The target is a bacterial DUF86 domain-containing protein.

Target sequence: MDNEVVLNKLESLRRCLNRIQSKTPESYELLANDYDLQDIIVLNLERAIQTCVDIALHIISTQEINVPDTMSKAFFALTNAGLLNQETAERMAKAVGFRNTAVHAYQELDWQIIYSIITLRLDDFKAFAKQMYDLMEQQQPDKP

Starting minibinder: QSLEEMAKEAFKQAMDVVREYIGNNPEEVIAALQEAIQILEELKKQTEDEDLKGFIELLIDFLEDLKEMIKKKKQ

This is the structural model for those sequences.
């Protein structure tokens, strides 16, 4: 069992989320007017989303779950296998939808959406991470 | 105008109404949020693009959260 790969990715995810939280300003207006904050937050948010997709795809591959035809469906494949709850899968799929559609770094509207994600939805990433971590703990070699 | 641009515009217009809410009539703000949600639901139906649907659903979720927060403050 190659749990080390998933655990390393979970640590990378944790670092991305911590970086976002440490750099989240007190208001949307502060984010919209600071190019350095914008760059740090977008980079770490995109990395966090991709890391979650990579974790899901790795588990799908190593546990011989049916391969999904889109990244968003990777989370629902885990749910169908009993490895991720439905609500977390739905929230993660929406995050993938955001990443894939909203890549206009200079548009003011995108910063409102990004600020909403980093202030209201980071717990979705943490819930995904906890469920994946708990899964890795369950799949350690048996202890009599 | 693409479906993505229409969704962003509906969200932006709703957020402008919320930003003007400082003791104004909360029923009017709630109605504006609900109207934007209805527009976003209709735009979601117009696409088969799974990523765009997820993005629109995320926008809907934000507006629903704001609507509920304003309803609670009204109490």
């Amino acid at each position: 069992m190659d749990n080390e790969v998933v655990l390393n990715k979970l640590e990378s995810l944790r670092r991305c989320l911590n970086r976002i939280q440490s750099k989240t300003p007190e208001s949307y207006e502060l984010l919209a007017n600071d190019y350095d904050l914008q760059d740090i937050i977008v980079l770490n948010l995109e990395r966090a989303i991709q890391t979650c997709v990579d974790i899901a795809l790795h588990i799908i591959s190593t546990q011989e779950i049916n391969v999904p035809d889109t990244m968003s469906k990777a989370f629902f494949a885990l749910t169908n296998a009993g490895l991720l709850n439905q609500e977390t899968a739905e929230r993660m799929a929406k995050a993938v939808g955001f990443r894939n559609t909203a890549v206009h770094a200079y548009q003011e509207l995108d910063w409102q959406i990004i600020y909403s994600i980093i202030t209201l939805r980071l717990d979705d990433f943490k819930a995904f991470a906890k469920q994946m971590y708990d899964l890795m703990e369950q799949q350690q070699p048996d202890k009599p | 105008q693409s479906l993505e641009e229409m969704a962003k515009e509906a969200f932006k217009q709703a957020m402008d109404v919320v930003r003007e809410y400082i003791g104004n009539n909360p029923e009017e703000v709630i109605a504006a949020l609900q109207e934007a949600i209805q527009i976003l639901e209709e735009l979601k139906k117009q696409t088969e693009d799974e990523d765009l649907k997820g993005f629109i659903e995320l926008l809907i979720d934000f507006l629903e959260d704001l609507k509920e927060m304003i309803k609670k403050k009204k109490q």

Every structure and every effect on binding described here was computed, not measured.

When trial 1 applied F11M and L58Q to the starting binder, the first working design, predicted binding fell steeply. Phe11, in the binder's first helix, had rested on target Ile113, and Leu58, in its third, on target Lys94, Phe98 and Ile117. The variant could not be placed reliably. A polar glutamine probably suited that greasy patch poorly, though either mutation could have been responsible.

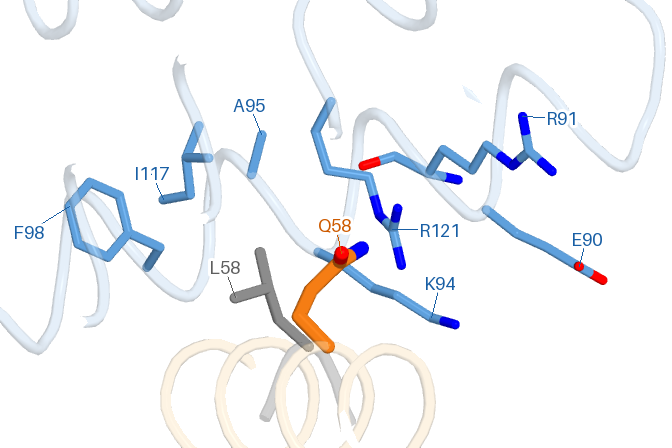
L58Q overlaid on the earlier pose near target Lys94, Phe98 and Ile117, with the old side chain gray, the new one orange and target residues blue. Dashes in these pictures mark polar contacts in a single prediction; only those that persist from model to model count as bonds in the text.

Once trial 2 introduced F55W and D65E, the design became a much weaker binder in the prediction, with no dependable pose. Binder Phe55 had nestled among target Phe98, Thr101, Ala102 and Ile113, while Asp65 formed a salt bridge with target Arg121. Both replacements kept the chemistry but added size, which one or both sites may not have accommodated.

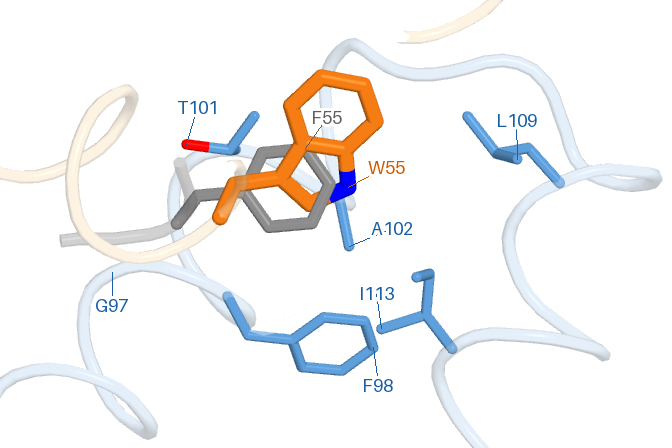
F55W beside target Phe98, Thr101, Ala102 and Ile113.

Judged against the working design, the D51Q variant of trial 3 had a far looser predicted hold. Asp51, in the binder's third helix, had lain against target Gly97 and Asn100 and hydrogen-bonded to the latter. No clear binding mode emerged with glutamine, which is longer and uncharged, suggesting a need for aspartate's particular geometry.

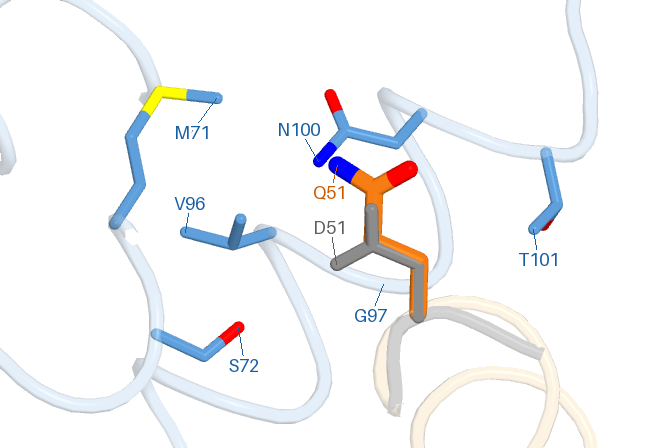
D51Q overlaid on the earlier pose near target Gly97 and Asn100.

With L58F applied in trial 4, computed binding went down and the pose became uncertain. Phenylalanine is hydrophobic like leucine, so the likely difficulty was fitting a rigid ring against target Phe98 and Ile117.

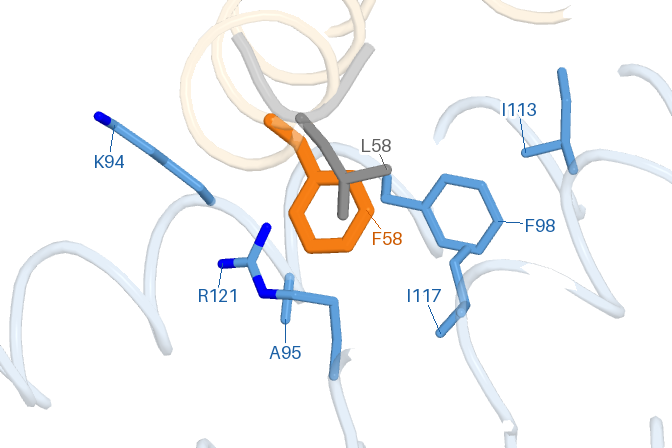
L58F near target Lys94, Phe98 and Ile117.

Once M15F was introduced in trial 5, the design was predicted to be a much tighter binder. Met15, in the first helix, had only grazed target Gln112, whereas phenylalanine leaned on both Gln112 and Tyr28. The ring apparently covered surface that methionine had left unused. Binder Lys8 and Phe11 gained packing and Lys12 a salt bridge to target Asp110, although Arg19 lost its hydrogen bond to Gln112. This became the working design.

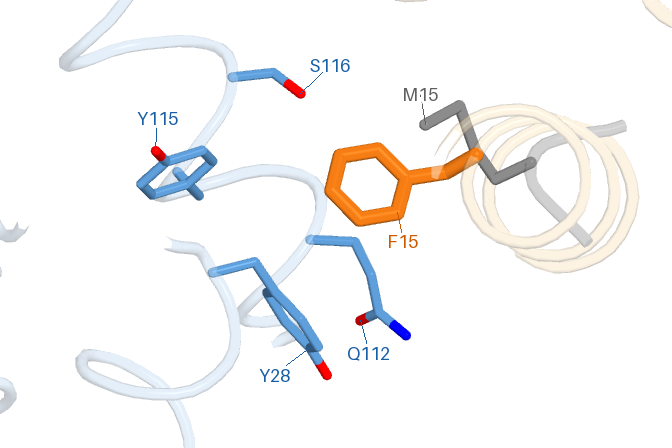
M15F beside target Tyr28 and Gln112.

Against that design, trial 6's D65W variant had a far looser modelled grip and no trustworthy pose. Tryptophan could not reproduce the salt bridge from binder Asp65 to target Arg121, and its bulk may have added to the cost.

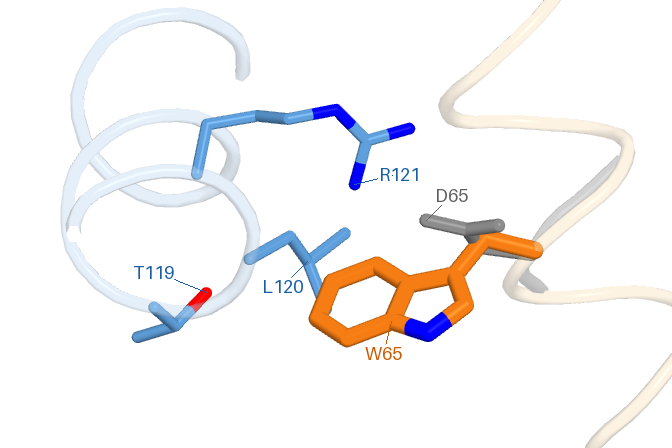
D65W overlaid on the earlier pose near target Leu120 and Arg121.

When trial 7 applied F55L and F62W, predicted binding dropped sharply and the placement was unresolved. Leucine offered less surface to the hollow that binder Phe55 had filled. Tryptophan added bulk where Phe62 had met target Ser116, Ile117, Leu120 and Arg121. Their effects could not be separated.

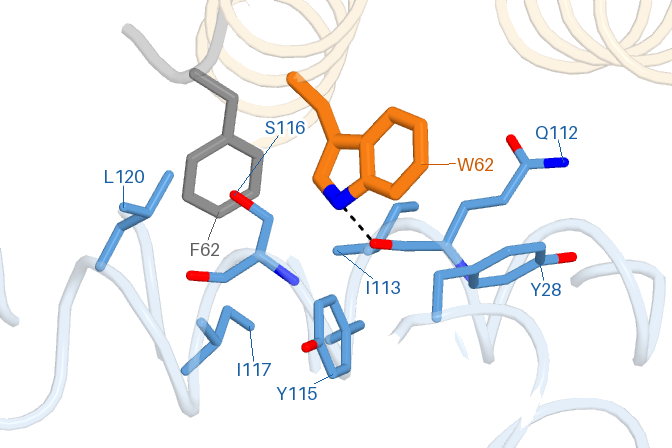
F62W near target Ser116, Ile117 and Leu120.

Once trial 8 introduced D61Y, the design became a much weaker predicted binder, again lacking a reliable pose. Asp61, in the third helix, had paired with target Lys94, and a large neutral ring presumably could not replace that charge attraction.

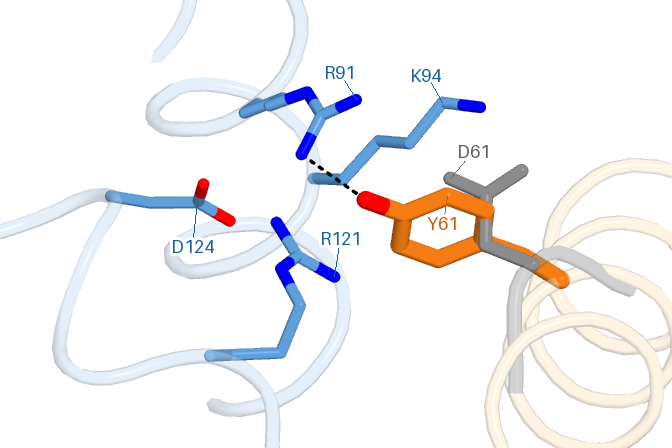
D61Y near target Arg91, Lys94 and Arg121.

Compared with the working design, trial 9's D51E variant had a far looser computed hold. Aspartate had hydrogen-bonded to target Asn100 and made a backbone hydrogen bond with Thr101, but glutamate only brushed them. Binder Phe55, Leu58 and Phe62 also lost some packing, while Asp61 and Leu66 gained some. Since the charge was unchanged, the extra length was the probable fault.

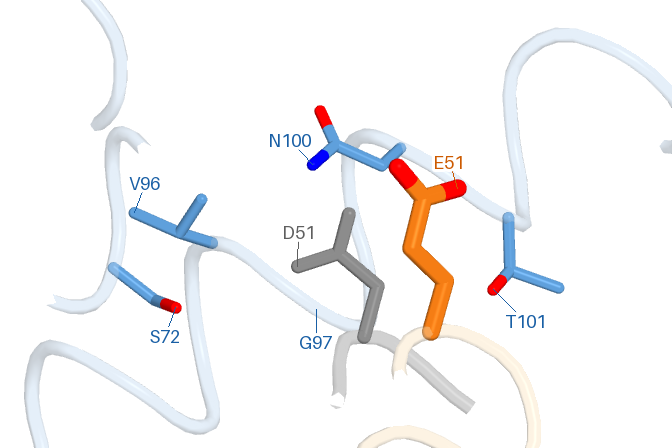
D51E near target Gly97, Asn100 and Thr101.

With G54N and binder K73A applied in trial 10, predicted binding went up. Gly54, in the third helix, had scarcely reached target Lys94, while asparagine settled against Ala93 and Lys94. Binder Glu50 also gained packing on target Thr70. Position 73 had no lasting contact in either form, making Asn54 the likelier contributor, though it was not tested alone. Both mutations entered the working design.

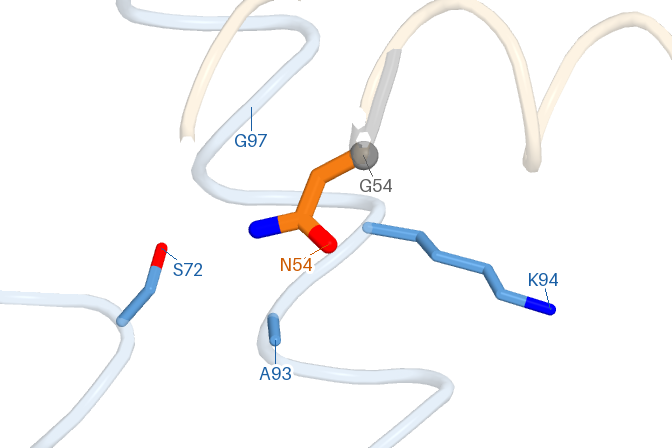
G54N beside target Ser72, Ala93 and Lys94.

Once E41K was introduced in trial 11, the design was predicted to bind neither more tightly nor more weakly. Neither side chain at this second-helix position engaged the target, which probably explained why reversing the charge mattered so little. It was not kept.

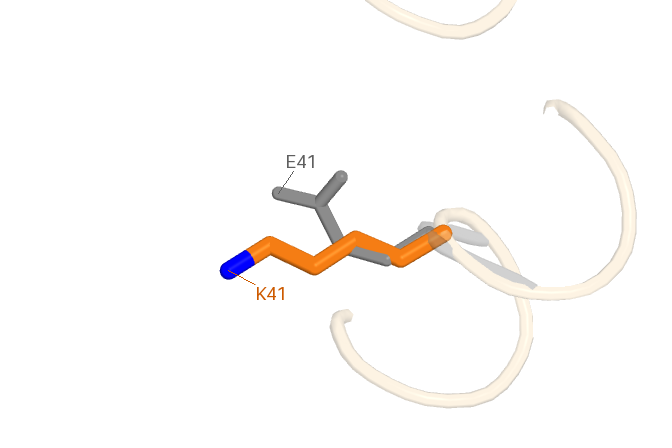
E41K, with no target residue close enough to draw.

Judged against the working design, the D51Y variant of trial 12 had a far looser predicted hold. Tyrosine touched target Val96, Gly97 and Asn100 and retained the backbone bond with Thr101, but lost the hydrogen bond to Asn100. Binder Asn54 also left target Lys94, and Lys12 traded its salt bridge for packing on target Leu109. As with glutamine and glutamate, a longer side chain seemed unable to do aspartate's job.

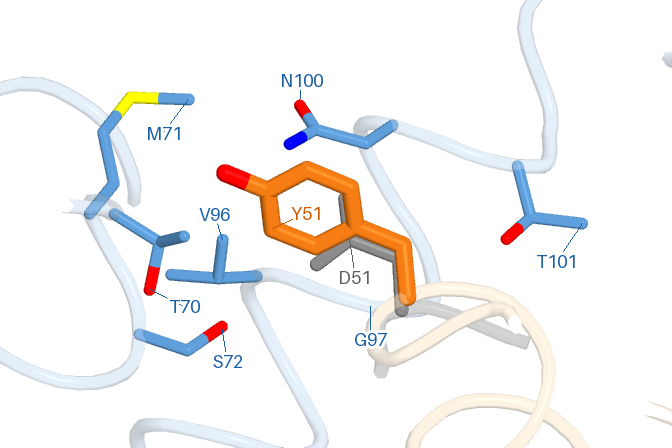
D51Y near target Val96, Gly97, Asn100 and Thr101.

When trial 13 applied L58Q alone, computed binding fell steeply and no convincing pose remained. This mutation was therefore damaging without F11M, plausibly because it put a polar amide against target Phe98 and Ile117. Together with L58F, it suggested that both shape and hydrophobicity mattered here.

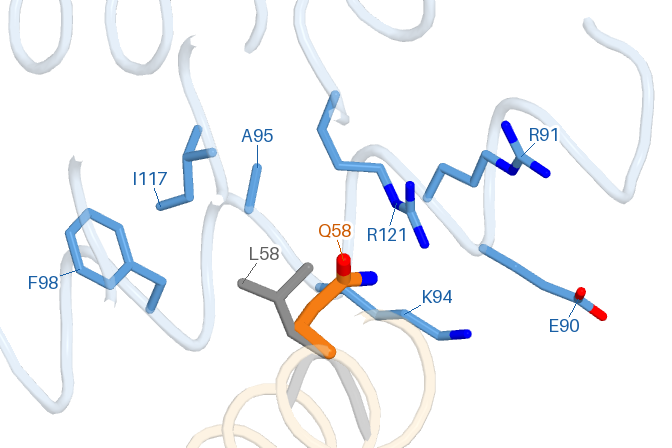
L58Q overlaid on the earlier pose near target Lys94, Phe98 and Ile117.

Once trial 14 introduced F62L, the design became a tighter binder in the prediction. Leucine kept phenylalanine's contacts with target Ser116, Ile117 and Leu120 but gave up Arg121. Binder Asp65 and Leu66 gained packing on Leu120, while Leu58 lost it on target Lys94. The smaller side chain may have let this end of the third helix seat more closely. F62L joined the working design.

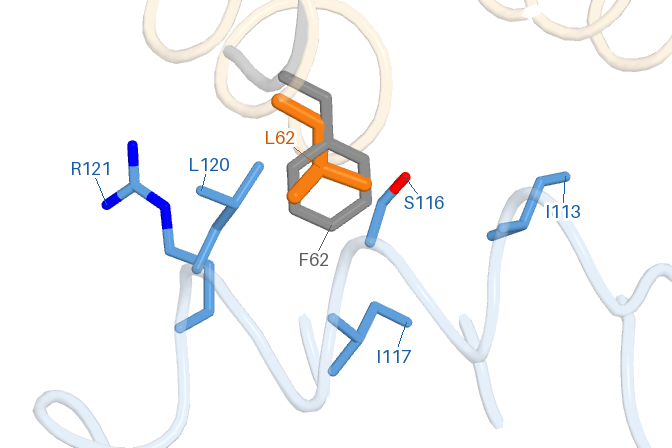
F62L beside target Ser116, Ile117 and Leu120.

Relative to that design, trial 15's variant with E57D and K71E had a modelled hold neither firmer nor looser. Either acid at binder position 57 lay against target Lys94, and position 71 stayed out of steady contact. Binder Asp16 gained a hydrogen bond to target Gln112, and Glu50 lost touch with target Lys73. Neither mutation was retained.

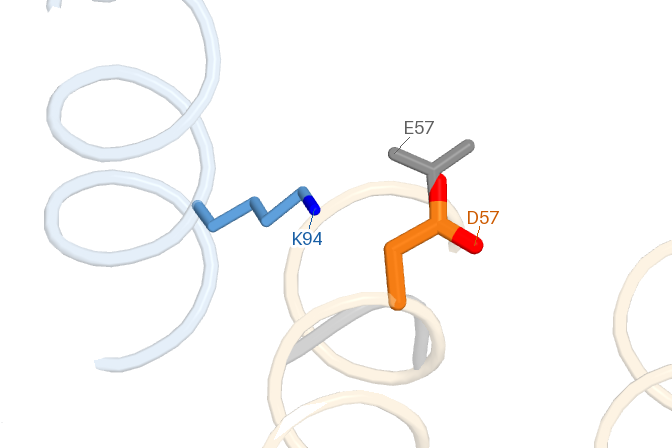
E57D beside target Lys94.

With K12D and E41K applied in trial 16, predicted binding stayed flat. Binder Lys12's salt bridge with target Asp110 gave way to two neighboring negative charges, though packing on target Gln112 persisted and binder Asp16 gained a hydrogen bond to it. Position 41 remained away from the target. The working design was unchanged.

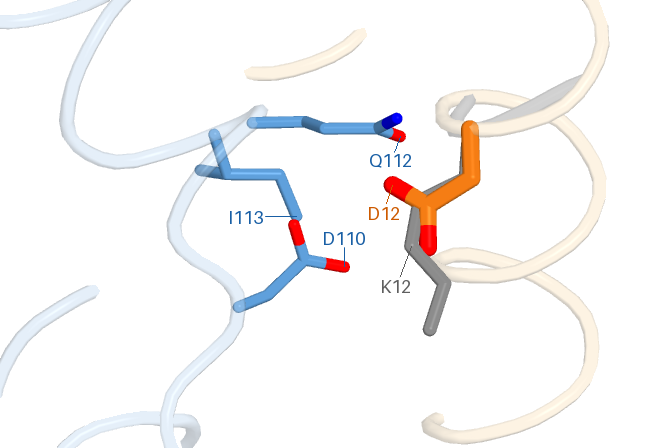
K12D near target Asp110 and Gln112.

Once trial 17 introduced K12D alone, the design was again neither a tighter nor a weaker predicted binder. The same like-charge pairing and Asp16 bond appeared, while binder Glu50 and Asp65 lost some packing. The new bond may have compensated, or the salt bridge may have contributed little; the contacts did not settle which. K12D was left out.

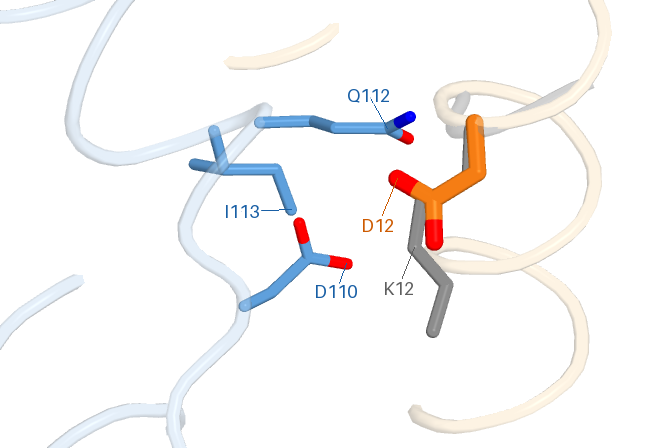
K12D near target Asp110, Gln112 and Ile113.

The best design carried M15F, G54N, F62L and K73A, and was predicted to bind far better than the start, with a confidently modelled interface.

Final sequence: QSLEEMAKEAFKQAFDVVREYIGNNPEEVIAALQEAIQILEELKKQTEDEDLKNFIELLIDLLEDLKEMIKKAKQ

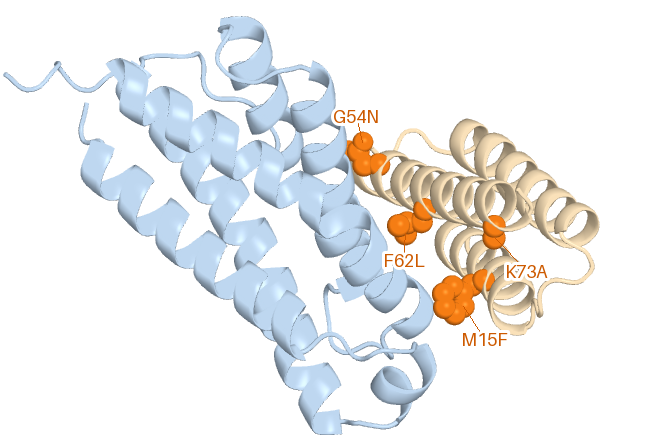
The final complex, with the target pale blue, the binder pale orange and the side chains that differ from the start as orange spheres.

Overall, the predictions favored a binder whose third helix laid well-sized hydrophobic side chains along target Phe98, Ile113, Ile117 and Leu120. That meant leucine at binder positions 58 and 62, and phenylalanine at 55, although its replacements were tried only alongside other mutations. On the first helix, they favored an aromatic ring at 15, against target Tyr28 and Gln112.

Around this core, they favored short polar side chains: Asp51 for target Asn100 and Thr101, Asp61 for Lys94, Asp65 for Arg121, and probably Asn54, which hydrogen-bonded to target Ser72 in the final model. Charge at binder positions 12 and 41 made little predicted difference. The changes to avoid, by these predictions, were a longer side chain at 51, a polar or aromatic one at 58, and bulky rings in place of the acids at 61 and 65.